Reshaping a minibinder against a bacterial deaminase-reductase domain

The starting design was a 73-residue helical minibinder that lay with its first and third helices against a bifunctional deaminase-reductase C-terminal domain-containing protein from Actinomycetota.

Target: MSTVASLVVGRDGSTSKGNSSNGVSSDADRTAFLMRRRKVDCILIGGNTARHEPYKQTPVPLVILSRSHINPVAGNDMSHLWNVSPAQALIKAKEQFGEKILVEAGTSIIIELIDQGLIDQLDLSVTSVTGGDHRVDWQELLKKFAHHTLTTVDDTDFYCATN

Starting binder: RPLEDLDLEQFIRFMRAARRIADRWRERHGDDPDADADAKGLRRQFRRLTERFGVDVDFQELLDLFREFRRTR

Structure prediction before any mutation:
Amino acid sequence: MSTVASLVVGRDGSTSKGNSSNGVSSDADRTAFLMRRRKVDCILIGGNTARHEPYKQTPVPLVILSRSHINPVAGNDMSHLWNVSPAQALIKAKEQFGEKILVEAGTSIIIELIDQGLIDQLDLSVTSVTGGDHRVDWQELLKKFAHHTLTTVDDTDFYCATN
Amino acid sequence: RPLEDLDLEQFIRFMRAARRIADRWRERHGDDPDADADAKGLRRQFRRLTERFGVDVDFQELLDLFREFRRTR
Repeated sequence: MSTVASLVVGRDGSTSKGNSSNGVSSDADRTAFLMRRRKVDCILIGGNTARHEPYKQTPVPLVILSRSHINPVAGNDMSHLWNVSPAQALIKAKEQFGEKILVEAGTSIIIELIDQGLIDQLDLSVTSVTGGDHRVDWQELLKKFAHHTLTTVDDTDFYCATN
Repeated sequence: RPLEDLDLEQFIRFMRAARRIADRWRERHGDDPDADADAKGLRRQFRRLTERFGVDVDFQELLDLFREFRRTR
């Protein structure tokens, strides 16, 4: 039973390019993304992610963390808009939807949850993209976990980090 | 076995092969305004692919995955 965070970055740590994470992704990463979503009971994202990324349909319930009362993906019948902390959202989502939670939130929420010890596994994709925005030191993120595995497909490195 | 039992590399290879089949089918039929897609032939090709990877996934599930993949661009 686990809480998994999923994050894609370019080689220089860019988390977005062209105002979305799609700009730093790769074909292999986008395909892996589909697989991860099918292994969980619930997906958790932030409001900014919901507004800028394609969540109109998901294979499982979607929880959106936002202070706004407006659901940016109201057409998704499985979406839920919650105004709670990321940590409280994990508790509530596990109670309502099941123990397997996928966090596809932005880097600030992911880092907060990692620092609180609430992420059991980080699935980090590192693509060949450079020159984007909102950089994160992804190597330091990996160091927060005791164990790492690496699988490379095409030009994308897939790290699985656990303790 | 279900599609989610594939490891990451196997899943990526499966999805690439599936997309290649769909793309070739569209290429052959996209210039004929009266052509009906031969869905039987397409389903047969997907069945062969699922057998090669040892997975149980139906045609509609594959179409749903392609739709989701396009939205993540």

All structures and changes in binding here came from computation, not experiment.

The binder's Leu8, Phe11, Ile12, Met15 and Phe69 covered a target helix running from Asp27 to Lys39, with Leu8 and Ile12 also reaching neighbouring strands. Salt bridges flanked this patch. Each mutant was compared with the parent sequence, meaning the best design up to that point.

Changing leucine 8 to phenylalanine and glutamate 61 to aspartate was predicted to be severely damaging. Leu8, in the first helix, had rested on the target's Ala32 and Phe158, while Glu61, in the third, paired with its Arg38. The mutant had no reliable placement, so an oversized ring and a shortened acid were both possible culprits.

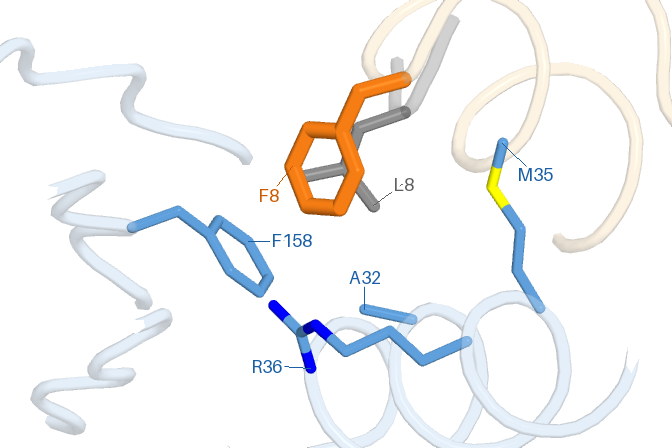
Leucine 8 to phenylalanine near the target's Ala32, Met35 and Phe158, with the old side chain gray, the new one orange and target residues blue. Only one of the repeated predictions is pictured each time, with dashes for its possible hydrogen bonds; the description keeps to bonds found in a majority of the models.

Arginine 67 to aspartate with phenylalanine 69 to tyrosine, both in the third helix, was predicted to be neutral and was not kept. Position 67 made no lasting contact either way. Tyrosine's hydroxyl hydrogen-bonded to the target's Asp27, but packing on Thr31 disappeared, perhaps an even trade.

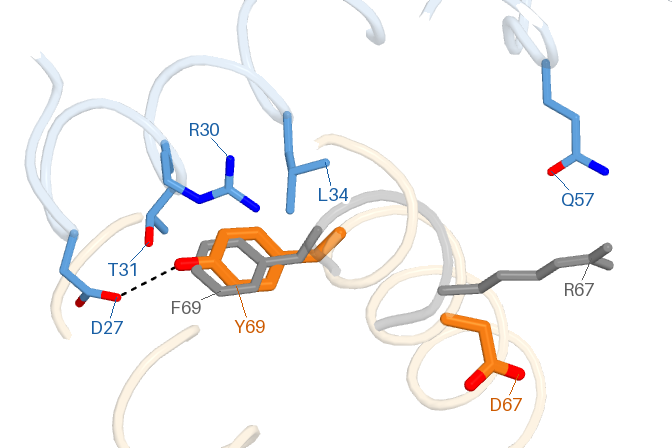
Phenylalanine 69 to tyrosine and arginine 67 to aspartate, with the target's Asp27, Arg30, Thr31, Leu34 and Gln57.

With aspartate 64 to glycine, arginine 71 to glutamate and threonine 72 to methionine, predicted affinity rose, and this third-helix mutant became the parent sequence. Thr72 had touched the target's Phe33 and made a backbone hydrogen bond to Arg30; the longer, nonpolar methionine packed across both, plus Leu34 and Pro54. Glu71 traded a hydrogen bond to the target's Gln57 for packing on Lys56, and position 64 stayed clear. Broader packing plausibly helped, though no replacement was tested alone.

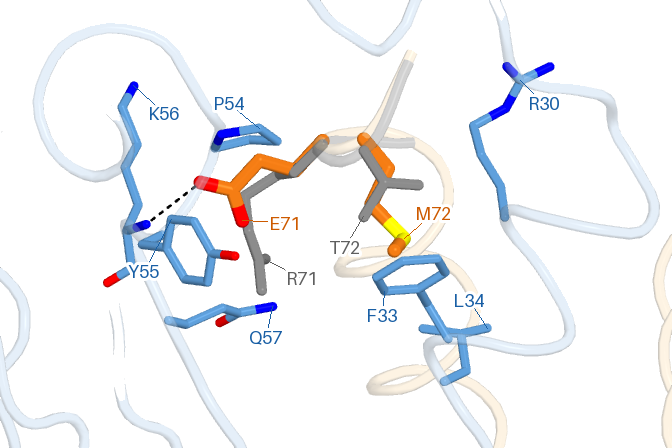
Threonine 72 to methionine and arginine 71 to glutamate, with the target's Arg30, Phe33, Leu34, Pro54 and Lys56.

A mutant carrying arginine 19 to valine and glutamate 68 to phenylalanine was expected to be a much weaker binder. Val19, in the first helix, lost the salt bridge to the target's Asp27. Phe68, in the third, packed on the target's Leu34 and Gln57 but could not pair with Arg37 and Arg38 as glutamate had. New salt bridges to Arg38 from the binder's Glu4 and Glu61 apparently did not compensate.

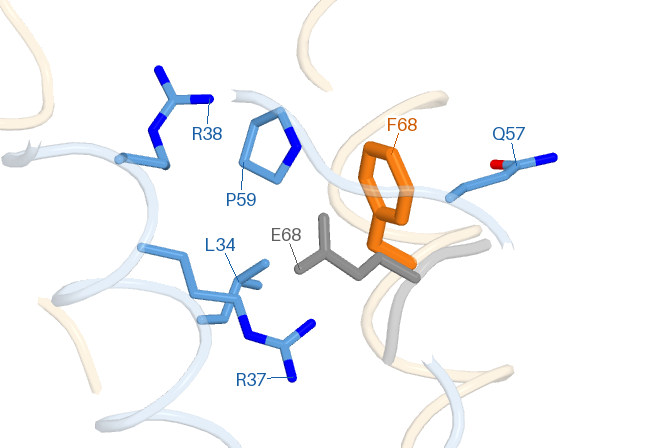
Glutamate 68 to phenylalanine, with the target's Leu34, Arg37, Arg38 and Gln57.

Isoleucine 12 to glutamine, glutamate 68 to proline and phenylalanine 69 to tyrosine together made binding far less likely, by the model. No convincing complex emerged. Ile12 had nestled among the target's Ala28, Thr31, Val153 and Phe158, an awkward place for a polar amide, and proline both removed an acid and risked kinking the third helix. Tyrosine, tolerated earlier, was the least likely cause.

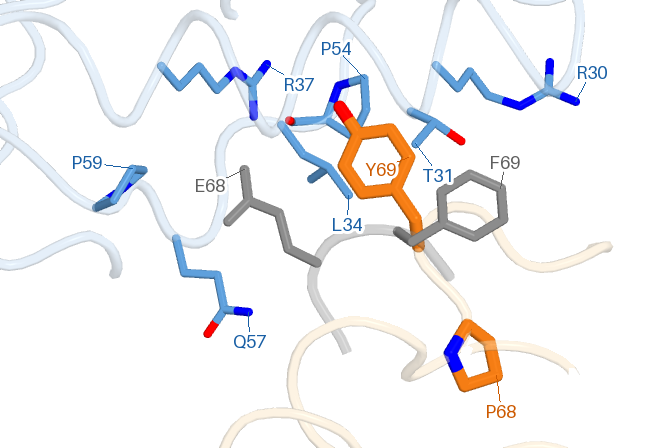
Phenylalanine 69 to tyrosine and glutamate 68 to proline, laid onto the earlier design's pose beside the target's Arg30, Leu34 and Arg37.

Aspartate 7 to serine and glutamate 9 to histidine were predicted to be tolerated, and the parent sequence stayed. Loop position 7 still only grazed the target's Met35, and His9, in the first helix, leaned on Val153 as glutamate had. Neither contact seemed to need a negative charge.

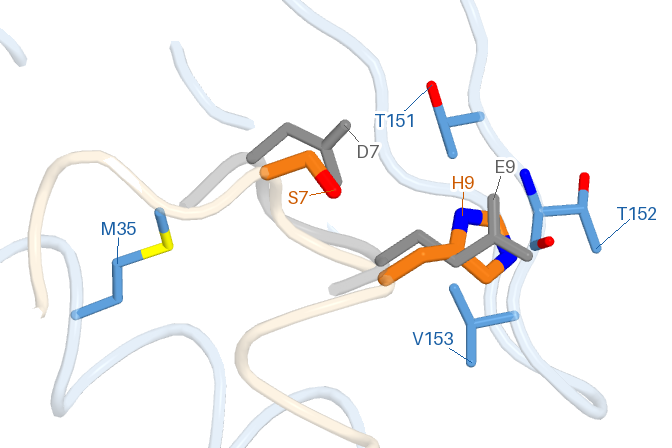
Glutamate 9 to histidine and aspartate 7 to serine, with the target's Met35, Thr151 and Val153.

Predicted affinity fell with glutamate 68 to aspartate and glutamate 71 to methionine. Asp68 kept the charge but lost the salt bridges to the target's Arg37 and Arg38 and only brushed Leu34, suggesting that reach mattered. Met71 shifted from the target's Lys56 to Gln57 and may have shared the blame.

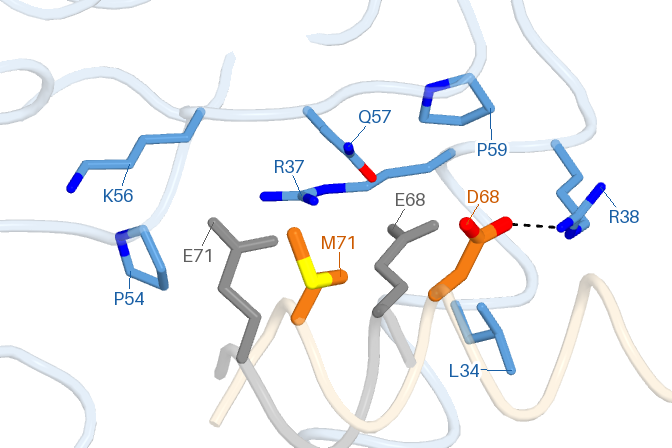
Glutamate 68 to aspartate and glutamate 71 to methionine, with the target's Leu34, Arg37, Arg38, Lys56 and Gln57.

Combining leucine 6 to histidine, glutamate 71 to methionine and methionine 72 to threonine was predicted to be deleterious. Of the target's Arg30, Phe33, Leu34 and Pro54, the short Thr72 retained only Pro54. Met71 left the target's Lys56, and His6, in the opening loop, lost a faint touch on Met35. This fitted a need for length at 72, without isolating it.

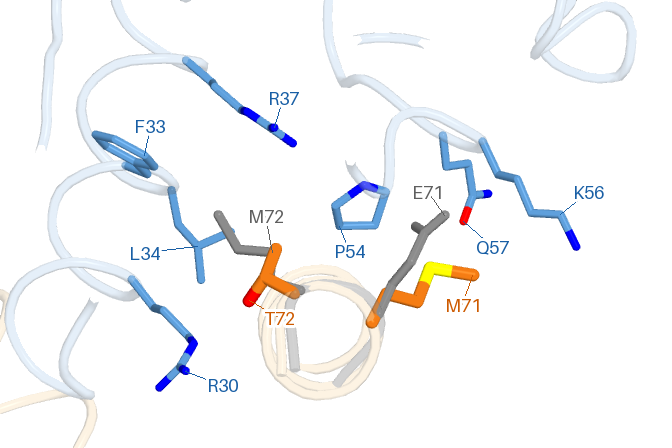
Methionine 72 to threonine and glutamate 71 to methionine, with the target's Arg30, Phe33, Leu34, Pro54 and Lys56.

Isoleucine 12 to lysine, leucine 65 to lysine and phenylalanine 69 to isoleucine gave what was expected to be a far weaker binder. It found no dependable position on the target. One lysine probably pushed charge into the nonpolar site by the target's Val153, while the other, in the third helix, faced its like-charged Arg38. Position 69 also lost the ring that had covered the target's Arg30, Thr31 and Leu34.

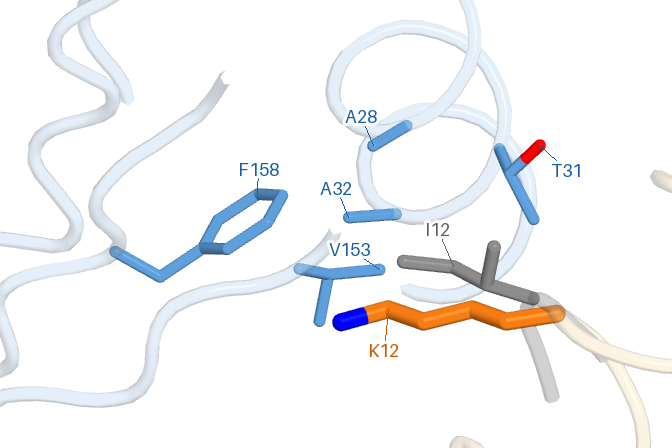
Isoleucine 12 to lysine, with the target's Ala28, Thr31, Ala32, Val153 and Phe158.

Methionine 15 to leucine with arginine 19 to tyrosine, both in the first helix, lowered predicted affinity. Leu15 packed on the target's Thr31 just as methionine had, whereas Tyr19 gave up the Asp27 salt bridge and found no substitute. That was the clearest loss, though leucine's branched shape could also have mattered.

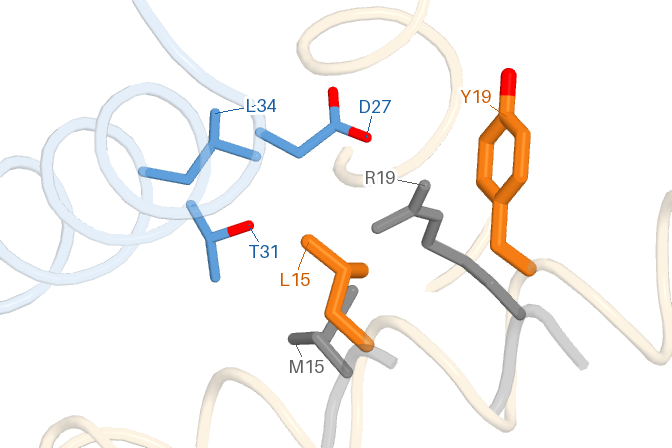
Methionine 15 to leucine and arginine 19 to tyrosine, with the target's Asp27, Thr31 and Leu34.

The model rated a mutant with phenylalanine 11 to arginine and isoleucine 12 to asparagine much less likely to bind. Phe11 had spanned the target's Thr31, Leu34 and Met35; arginine held only Met35. Asn12 hydrogen-bonded to the target's Asp154 but let go of Thr31 and Phe158. A polar bond seemed poor payment for the first helix's nonpolar packing.

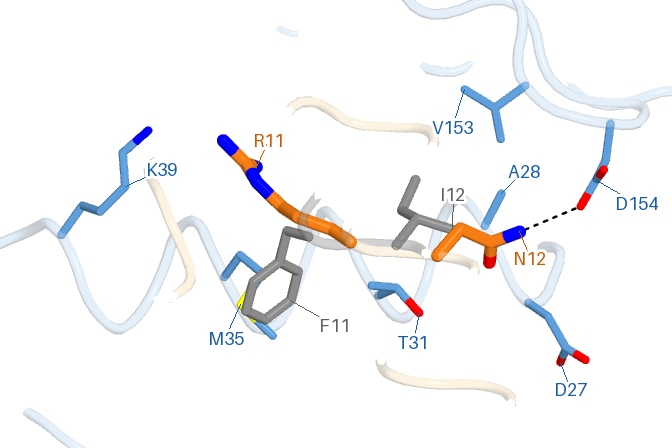
Isoleucine 12 to asparagine and phenylalanine 11 to arginine, with the target's Thr31, Met35, Val153 and Asp154.

Leucine 65 to methionine with phenylalanine 69 to tyrosine was predicted to be advantageous, and both entered the parent sequence. Met65 stayed on the target's Arg38 but left Leu34. Tyr69 again exchanged packing on the target's Thr31 for a hydrogen bond to Asp27, while the binder's Arg19 picked up a hydrogen bond to Thr31. Since tyrosine had appeared in a neutral mutant earlier, the gain may have depended on methionine or the altered background.

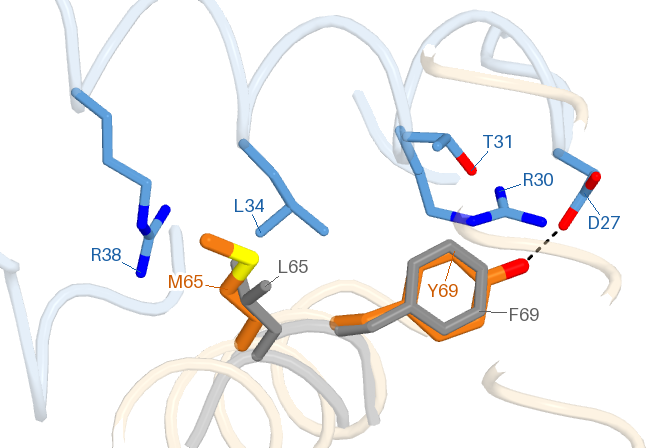
Phenylalanine 69 to tyrosine and leucine 65 to methionine, with the target's Asp27, Arg30, Thr31, Leu34 and Arg38.

Leucine 6 to valine and arginine 19 to glutamine left predicted affinity about level and were not adopted. Val6 skimmed the target's Met35 and Lys39. Gln19 lost its links to the target's Asp27 and Thr31, although the binder's Arg1 gained a salt bridge to Asp41. Arg19 therefore looked dispensable here, perhaps because Tyr69 now engaged the target's Asp27.

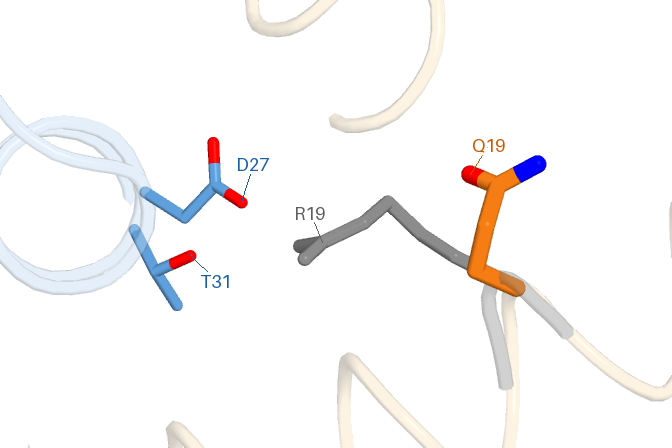
Arginine 19 to glutamine, with the target's Asp27 and Thr31.

Methionine 15 to phenylalanine plus arginine 73 to glutamine was expected to give a stronger binder and became the parent sequence. The ring kept the target's Thr31 and extended to Leu34, while Gln73, at the binder's tip, loosened from Arg30. Elsewhere, the binder's Arg67 reached the target's Gln57. Fuller coverage of the target helix may have helped, as may removing a positive charge near its Arg30.

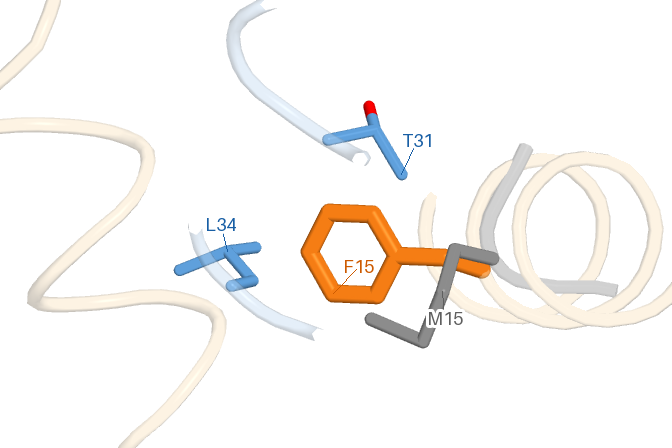
Methionine 15 to phenylalanine, with the target's Thr31 and Leu34.

Glutamate 4 to glutamine, arginine 24 to alanine and arginine 67 to lysine were together predicted to be neutral and were set aside. Gln4, in the opening loop, kept the target's Lys39 and added packing and a hydrogen bond to Arg38, the latter to its backbone. Lys67 still touched the target's Gln57 but lost the hydrogen bond, possibly cancelling that gain. Position 24, in the first helix, remained out of contact.

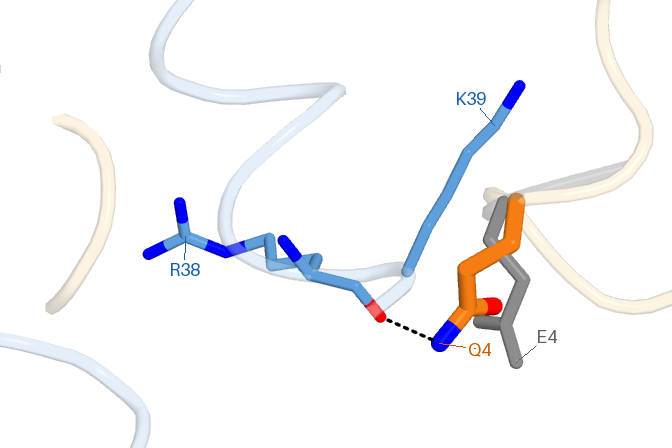
Glutamate 4 to glutamine, with the target's Arg38 and Lys39.

Phenylalanine 46 to lysine and leucine 63 to valine made little difference to predicted affinity, leaving the parent sequence unchanged. Neither position, in the second and third helices respectively, held onto the target before or after, which probably explained the indifference.

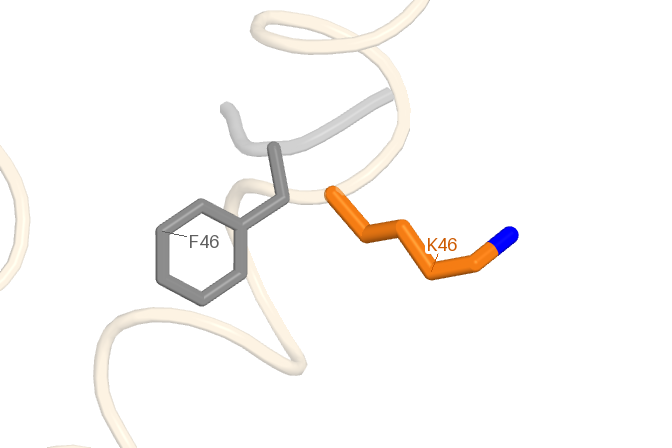
Phenylalanine 46 to lysine, with no target residue close enough to be drawn.

The best design carried Phe15, Gly64, Met65, Tyr69, Glu71, Met72 and Gln73. It was predicted to bind far better than the starting design, with a confidently modelled interface.

Final binder: RPLEDLDLEQFIRFFRAARRIADRWRERHGDDPDADADAKGLRRQFRRLTERFGVDVDFQELLGMFREYREMQ

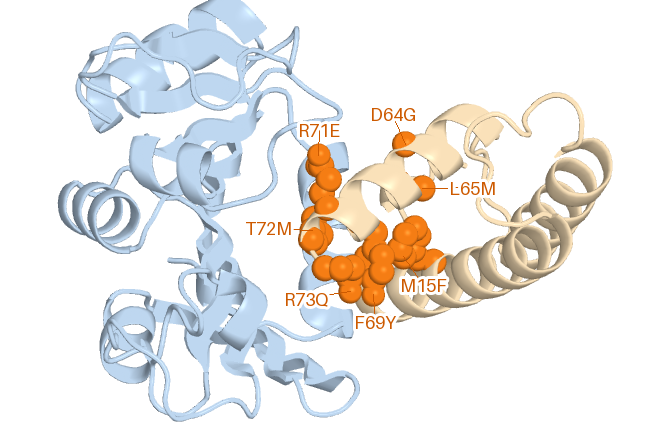
The final complex, with the target pale blue, the binder pale orange and side chains that differ from the start as orange spheres.

Overall, the predictions favored broad nonpolar coverage of the target's helix and neighbouring strands. The binder's Leu8 and Ile12 supplied aliphatic packing around the target's Ala28, Ala32, Val153 and Phe158, while aromatic Phe11 and Phe15 covered Thr31 and Leu34. In the third helix, they favored methionines at 65 and 72, against the target's Arg38 and Pro54, and tyrosine at 69 toward its Asp27.

Around that core, the preferred designs had a glutamate at 68 long enough to reach the target's Arg37 and Arg38, another at 71 beside Lys56, and arginines at 16 and 19 facing Asp154 and Asp27, though glutamine was tolerated at 19. The predictions argued against polar or charged residues at 11 and 12, lysine at 65, a shortened or uncharged side chain at 68, and threonine at 72, with the caution that each was only ever tried alongside other replacements.